# Fitting a helical minibinder to plastocyanin

A protein surface that mixes aromatic, aliphatic and charged side chains poses a chemical problem: a binder must cover nonpolar groups without stranding charges away from water or a partner. Here that surface belongs to plastocyanin from an unclassified Colwellia, and the binder is a helical protein of 92 residues. All structures and binding outcomes below are computed, not measured.

Target sequence: MVRIFNYKIISVFMILSSFASQASNTNILVVDVDKKPLSNIVVFAEPEIKTAVAESTLSVPYTAIMDQVNRQFSPHILVVNKNTNIDFPNSDRIKHHVYSFSPAKTFEIQLYREKKLDPRLFDKVGEVILGCNIHDWMVGYVYVVDTPWFGKTDGEGNINLALPDGKYTLKIWHPLLQKVDQSFTQKITVSSHTNITIKVKEAIKPRYAAYEDDDELDDY

Starting binder: SEEEELKEVLRQVKKSQLDLRVAVDRQEDIEKATRRLIKELIKYLEGQKVKIAKRALKKLKKALKEKDAEKQFRRFSRILKRTHRRLEKALE

Backbone model:
């Protein structure tokens, strides 16, 4: 009796571990029309059929960070799964306001120098545009997805997603993507070491730097 | 109450500032975006009674007539920043 129970318990545990260990690296490269790598592109994979593994992964709580450093949001683009808490610390030496009027998350955090740890829950999919009162040109983005498999491309245009084998719809997002590319989707089947290249249809313009005149306007 | 009106005007001014920042950050047609946002804010402020809103409205109507696109953008940005600061001071 005891050995049979122990074997059954071990078998169930090993099966669950096997599901977790079946995830493999899916390499995704995002390039423009001239095959130039594109950095900071949000890439996310929605499973065709939501699985128990995806649900288990979604239940793991974490707090993401959107900081304010050198009068900028850091990172400029933060991608999170639905139901993620986001903390808004202030590593700048001046008081900041953070606010959003976006439908996915509307809020305001009043003037603060040092953040209390009151994270904000982001429970609606979509784009959240962040503003700050210090500089007219401070803009940040939170992009809320409904999948645990997401990230941003690095400086070489690459992102690695640990996708379990199966079928997914691959999507991208970036504030500078043209309208035709904002609706990009690609159905994929993942089986062991999968390599995917995404080519956007329109060029992306470089982001403008912070507005230099802000220091003169801060005298008020 | 006057305090509630000031808070709502401040909210709308902040929204206008953010919409303009987004237009710059996303490299939209700045001339077109600036003119649109000025018109939207004018429409909102015409219904407001507070003195700060009436002053901003007068300046915005003048800025809408500016023919130089870059000058119009800079005037709008300045009106927004000054109005924001006046509203914050009034609410302290």

Each mutant is made from, and compared with, the incumbent, the best design so far. Residue numbers above 92 always belong to the target.

## R21V, K81L and E88S

Problem: What follows from removing three binder charges, at Arg21 on helix 1 and Lys81 and Glu88 on helix 4?

Solution: Predicted binding is about unchanged, and the starting design stays. Val21 keeps arginine's packing against target Trp137 and Val139 but gives up its hydrogen bonds and its salt bridge to Asp136. Leu81 loses a bridge to Asp218, and Ser88 a faint contact with His97. These polar links may do little more than repay the cost of shedding water.

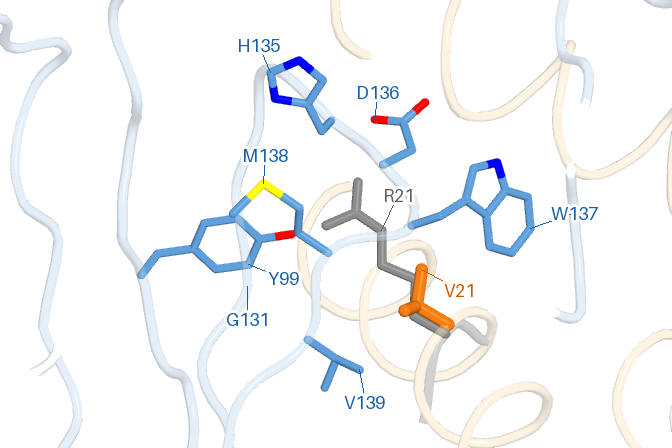
R21V near target Tyr99, Asp136, Trp137 and Val139, with the old side chain gray, the new one orange and target residues blue. Only one of the repeated predictions is pictured each time, with dashes for its possible hydrogen bonds; the text follows the consensus of the predictions, so the two can differ.

## E28Y, D29N and K51P

Problem: Two acidic binder loop residues become neutral, and Lys51 on helix 3 becomes proline. How does the mutant fare?

Solution: It is predicted to bind better and becomes the incumbent. None of these positions holds a steady target contact before or after, although binder Ser77 now rests against target Trp137. An effect on charge or conformation is plausible, but the contacts single out no substitution.

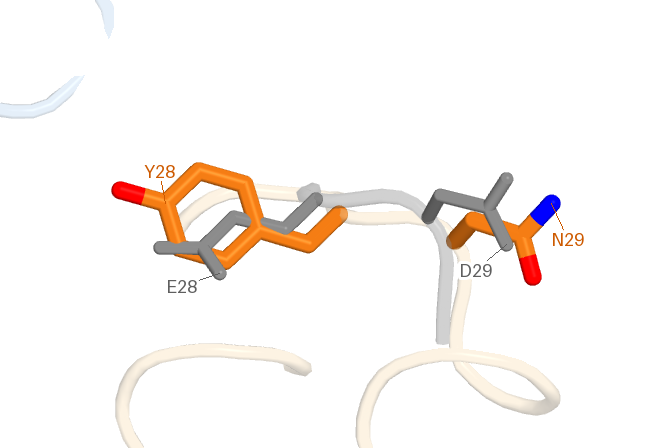
E28Y and D29N, with no target residue near enough to draw.

## R55H, F73D and R86H

Problem: What happens when histidines replace binder Arg55 and Arg86, and Phe73 on helix 4 becomes aspartate?

Solution: The mutant is expected to be a far weaker binder. Phe73 lies against target Trp137 and Tyr211, whereas Asp73 only grazes Tyr211. Binder Arg21 also loses hydrogen bonds to Tyr99 and Cys132. Both histidines touch Tyr220, so swapping a ring for a charge among aromatics seems the likeliest cause, though it is not tested alone.

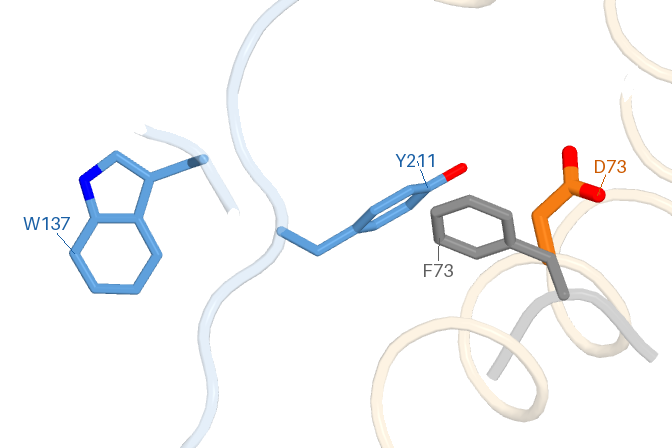
F73D beside target Trp137 and Tyr211.

## K15W and K59Y

Problem: How do aromatic rings serve in place of binder Lys15 on helix 1 and Lys59 on helix 3?

Solution: The pair is predicted to weaken binding. Trp15 meets target Phe101 as lysine does, Tyr59 reaches Tyr220, and binder Arg74 and Arg75 gain salt bridges to the target's acidic tail. These added contacts leave the decline unexplained.

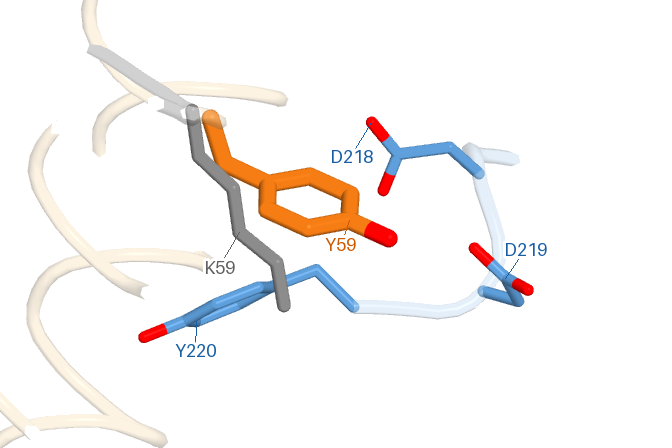
K59Y with target Asp218, Asp219 and Tyr220.

## Q27M and R85P

Problem: Methionine replaces Gln27 in the binder's loop, and proline replaces Arg85 on helix 4. What is the effect?

Solution: This mutant is inferior by the score. Met27 still lies against target Lys205 and Tyr208 but lacks glutamine's hydrogen bond to the Pro206 backbone. Position 85 has no lasting target contact, yet proline may distort its helix. Either substitution could be responsible.

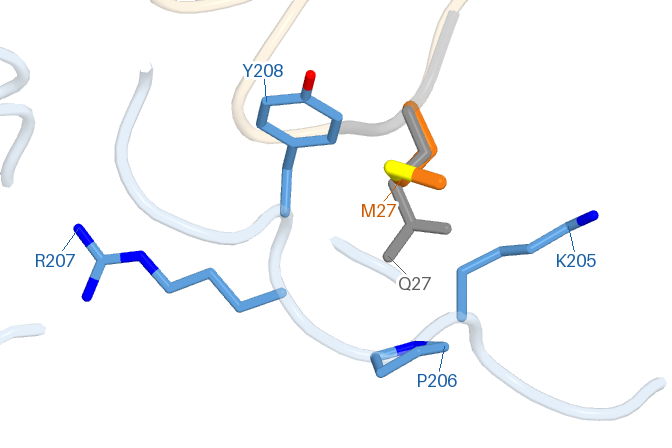
Q27M alongside target Lys205, Pro206 and Tyr208.

## Q27K

Problem: What does lysine alone do at the same loop position?

Solution: The mutant is predicted to bind worse. Lys27 touches target Lys205 and Pro206, but the backbone hydrogen bond and the Tyr208 contact disappear. Binder Leu20 and Ser77 also leave Trp137. The lost contacts may matter, as may placing a positive charge near Lys205 and Arg207.

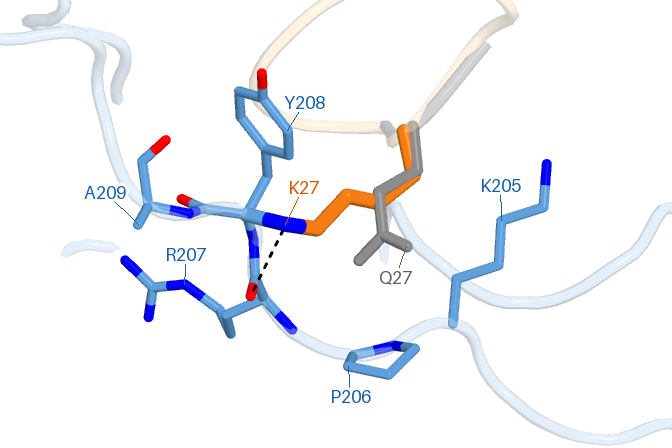
Q27K near target Lys205, Pro206, Arg207 and Tyr208.

## V22M

Problem: Binder Val22 on helix 1 becomes the longer, more flexible methionine. Which way does the prediction move?

Solution: A weaker binder is expected. Met22 retains target Ile129 and reaches Glu127, but its neighbours rearrange: binder Leu18 loses Leu130, Leu20 loses Trp137, and Arg21 trades its Tyr99 hydrogen bond for other contacts. The extra length probably disturbs how the helix sits.

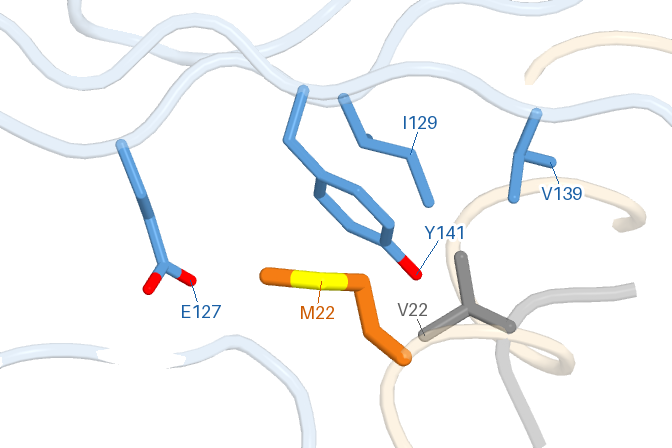
V22M among target Glu127, Ile129, Val139 and Tyr141.

## K14W, L18F and E88Q

Problem: Binder Lys14 and Leu18 on helix 1 turn aromatic, while Glu88 becomes glutamine. What results?

Solution: The mutant is predicted to bind far worse. In the incumbent, Lys14 lies across target Tyr99 and Phe101 and pairs with Glu108, while Leu18 fits against Tyr99 and the strand from Ile129 to Gly131. The mutant cannot be placed reliably, so its contacts are unknown. Crowding and a lost salt bridge are reasonable guesses.

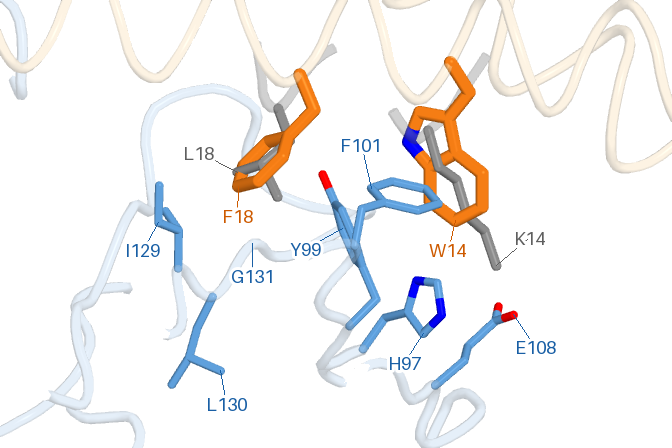
L18F and K14W with target Tyr99, Phe101, Glu108 and Ile129.

## K15A and R21K

Problem: On binder helix 1, Lys15 shrinks to alanine and Arg21 becomes lysine. How does this compare?

Solution: It is inferior by the score. Ala15 still touches target Phe101. Lys21 keeps hydrogen bonds to the target backbone but loses the one to Tyr99. Since the earlier Val21 mutant loses that bond without a net penalty, suspicion falls partly on Ala15, though neither substitution is isolated.

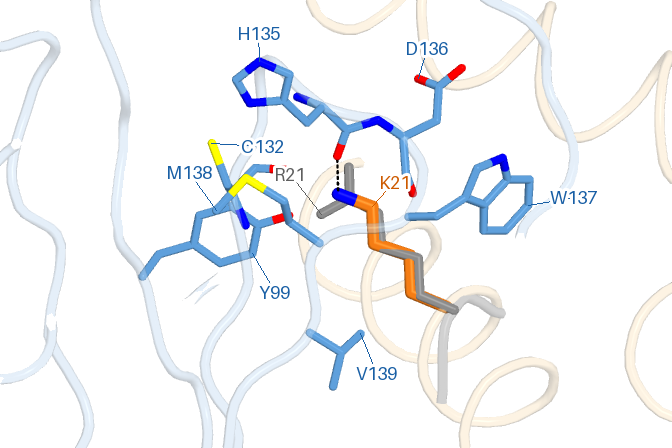
R21K beside target Tyr99, Cys132, His135, Asp136 and Trp137.

## D25I

Problem: What comes of exchanging binder Asp25, late in helix 1, for nonpolar isoleucine?

Solution: The substitution is predicted to strengthen binding and is carried forward. Ile25 keeps contact with target Val139 while giving up a hydrogen bond to Tyr141 and a salt bridge to Arg207. The backbone of binder Arg26 gains a hydrogen bond to Lys205. In this pose, isoleucine may be cheaper to bury beside Val139 than a carboxylate.

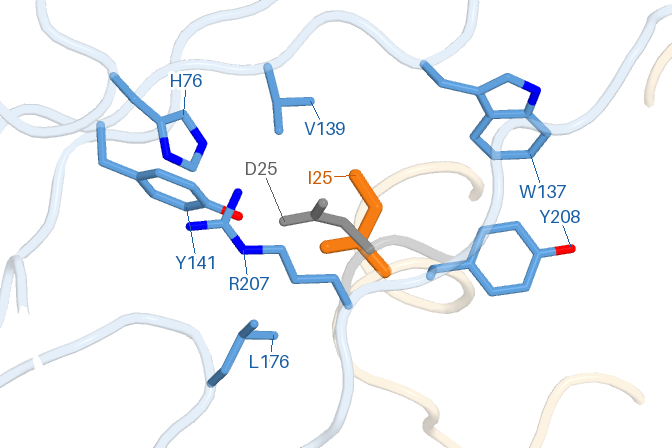
D25I near target Val139, Tyr141 and Arg207.

## V22I and Y28D

Problem: Binder Val22 grows by one carbon, and loop residue Tyr28 becomes aspartate. What is the outcome?

Solution: The mutant is expected to be a weaker binder. Ile22 adds target Val139 and Tyr141 to its Ile129 contact, and Asp28, like tyrosine, only brushes Lys205. Binder Arg26 and Gln27 lose packing against Pro175 and Pro206, respectively. Excess bulk at 22 would agree with V22M, but the acid at 28 could also contribute.

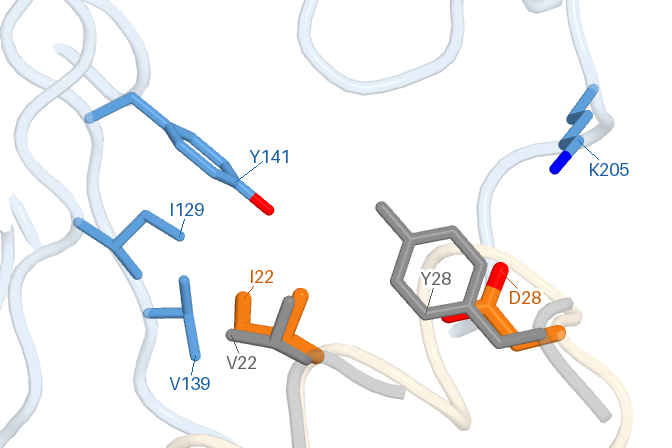
V22I and Y28D with target Ile129, Val139, Tyr141 and Lys205.

## Q27E and S77R

Problem: The binder gains an acid at loop position 27 and an arginine at 77 on helix 4. How does it respond?

Solution: It is predicted to bind better, and both substitutions are kept. Where serine has no stable contact, Arg77 forms salt bridges with target Asp136 and Asp214 and lies against Trp137. Glu27 exchanges the Pro206 contacts for a hydrogen bond from its own backbone to Tyr208. The pose shifts, bringing binder Val24 onto Tyr211 and taking Ile25 off Val139. Arginine seems well suited to a ring flanked by acids, but the credit belongs to the pair.

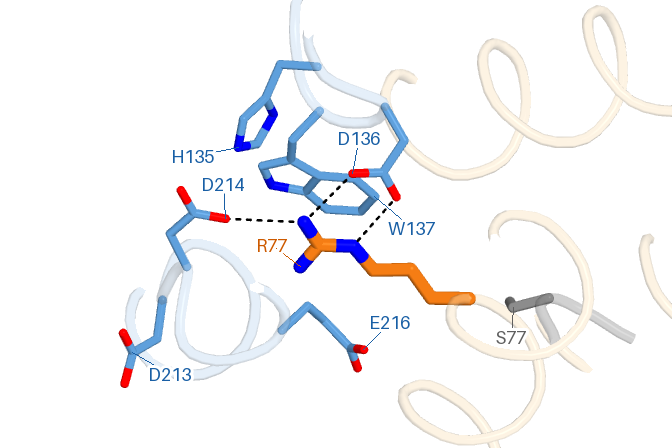
S77R among target Asp136, Trp137, Asp213 and Asp214.

## L20E, V24R and K81Y

Problem: What if binder Leu20 and Val24 on helix 1 become charged, and Lys81 becomes tyrosine?

Solution: The mutant is far inferior by the score. In the incumbent, Leu20 and Val24 both cover target Trp137, Val24 also meets Tyr211 and Glu212, and Lys81 touches Asp136. No dependable pose emerges for the mutant. Putting charges on a nonpolar face plausibly disrupts the packing around Trp137.

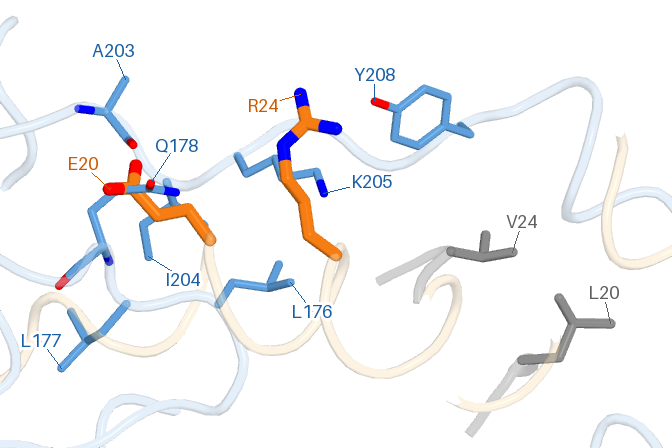
V24R and L20E laid onto the incumbent's pose, with target Leu176, Gln178, Lys205 and Tyr208.

## I25D

Problem: Binder position 25 returns to aspartate. What does the reversal do?

Solution: It is predicted to strengthen binding, giving a new incumbent. Both side chains touch target Leu176, so the surroundings differ from those of D25I. Binder Val24 gains a backbone hydrogen bond to Lys205, Glu70 meets Ala210 and Arg77 pairs with Asp213, while Arg21 loses a bridge to Glu212. The shift away from Val139 may have removed isoleucine's advantage.

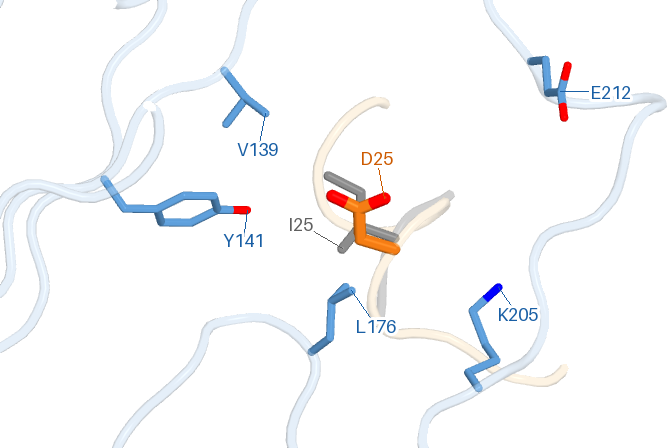
I25D near target Val139, Leu176 and Lys205.

## L18P

Problem: How does proline compare with binder Leu18 within helix 1?

Solution: The mutant is predicted to bind worse. Leucine spans target Ile129, Leu130 and Gly131, whereas proline meets Tyr99 and Gly131. Binder Val24 also loses Lys205 and Tyr211. Proline's short reach and missing backbone NH probably alter both the packing and the helix.

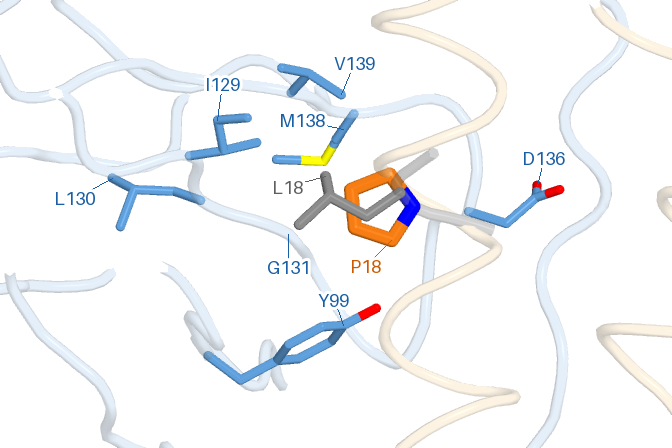
L18P with target Tyr99, Ile129, Leu130 and Gly131.

## The design with Q27E, E28Y, D29N, K51P and S77R

The overall best is the incumbent left by I25D. It is predicted to bind far better than the start, with a confidently modelled interface.

Final binder: SEEEELKEVLRQVKKSQLDLRVAVDREYNIEKATRRLIKELIKYLEGQKVPIAKRALKKLKKALKEKDAEKQFRRFRRILKRTHRRLEKALE

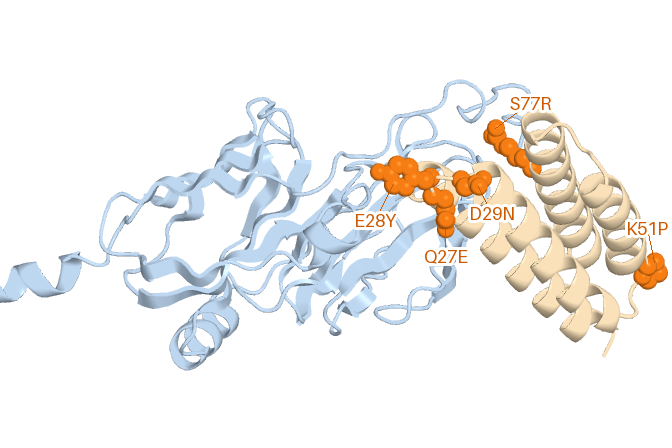
The final complex, with the target pale blue, the binder pale orange and side chains that differ from the start as orange spheres.

## What this target wants

The predictions favor a binder whose helix 1 lays compact nonpolar residues, Leu18 and Val22, on the target strand around Ile129. Long basic side chains flank them: Arg11, Lys14 and Lys15 cover target Phe101, while Lys14 and Arg26 pair with Glu108 and Glu127.

Target Trp137 is surrounded by binder Arg21, Val24, Phe73 and Arg77. The favored pattern is a small nonpolar residue at 24, an aromatic at 73 and an arginine at 77 that reaches nearby aspartates, although this evidence comes from combined substitutions. Position 21 appears to tolerate valine, and the preference at 25 seems to depend on the pose.

The predictions argue against proline at 18 and methionine at 22, and against lysine at 27. Less directly, they discourage bulky rings at 14, 15 and 18, and charges at 20, 24 and 73.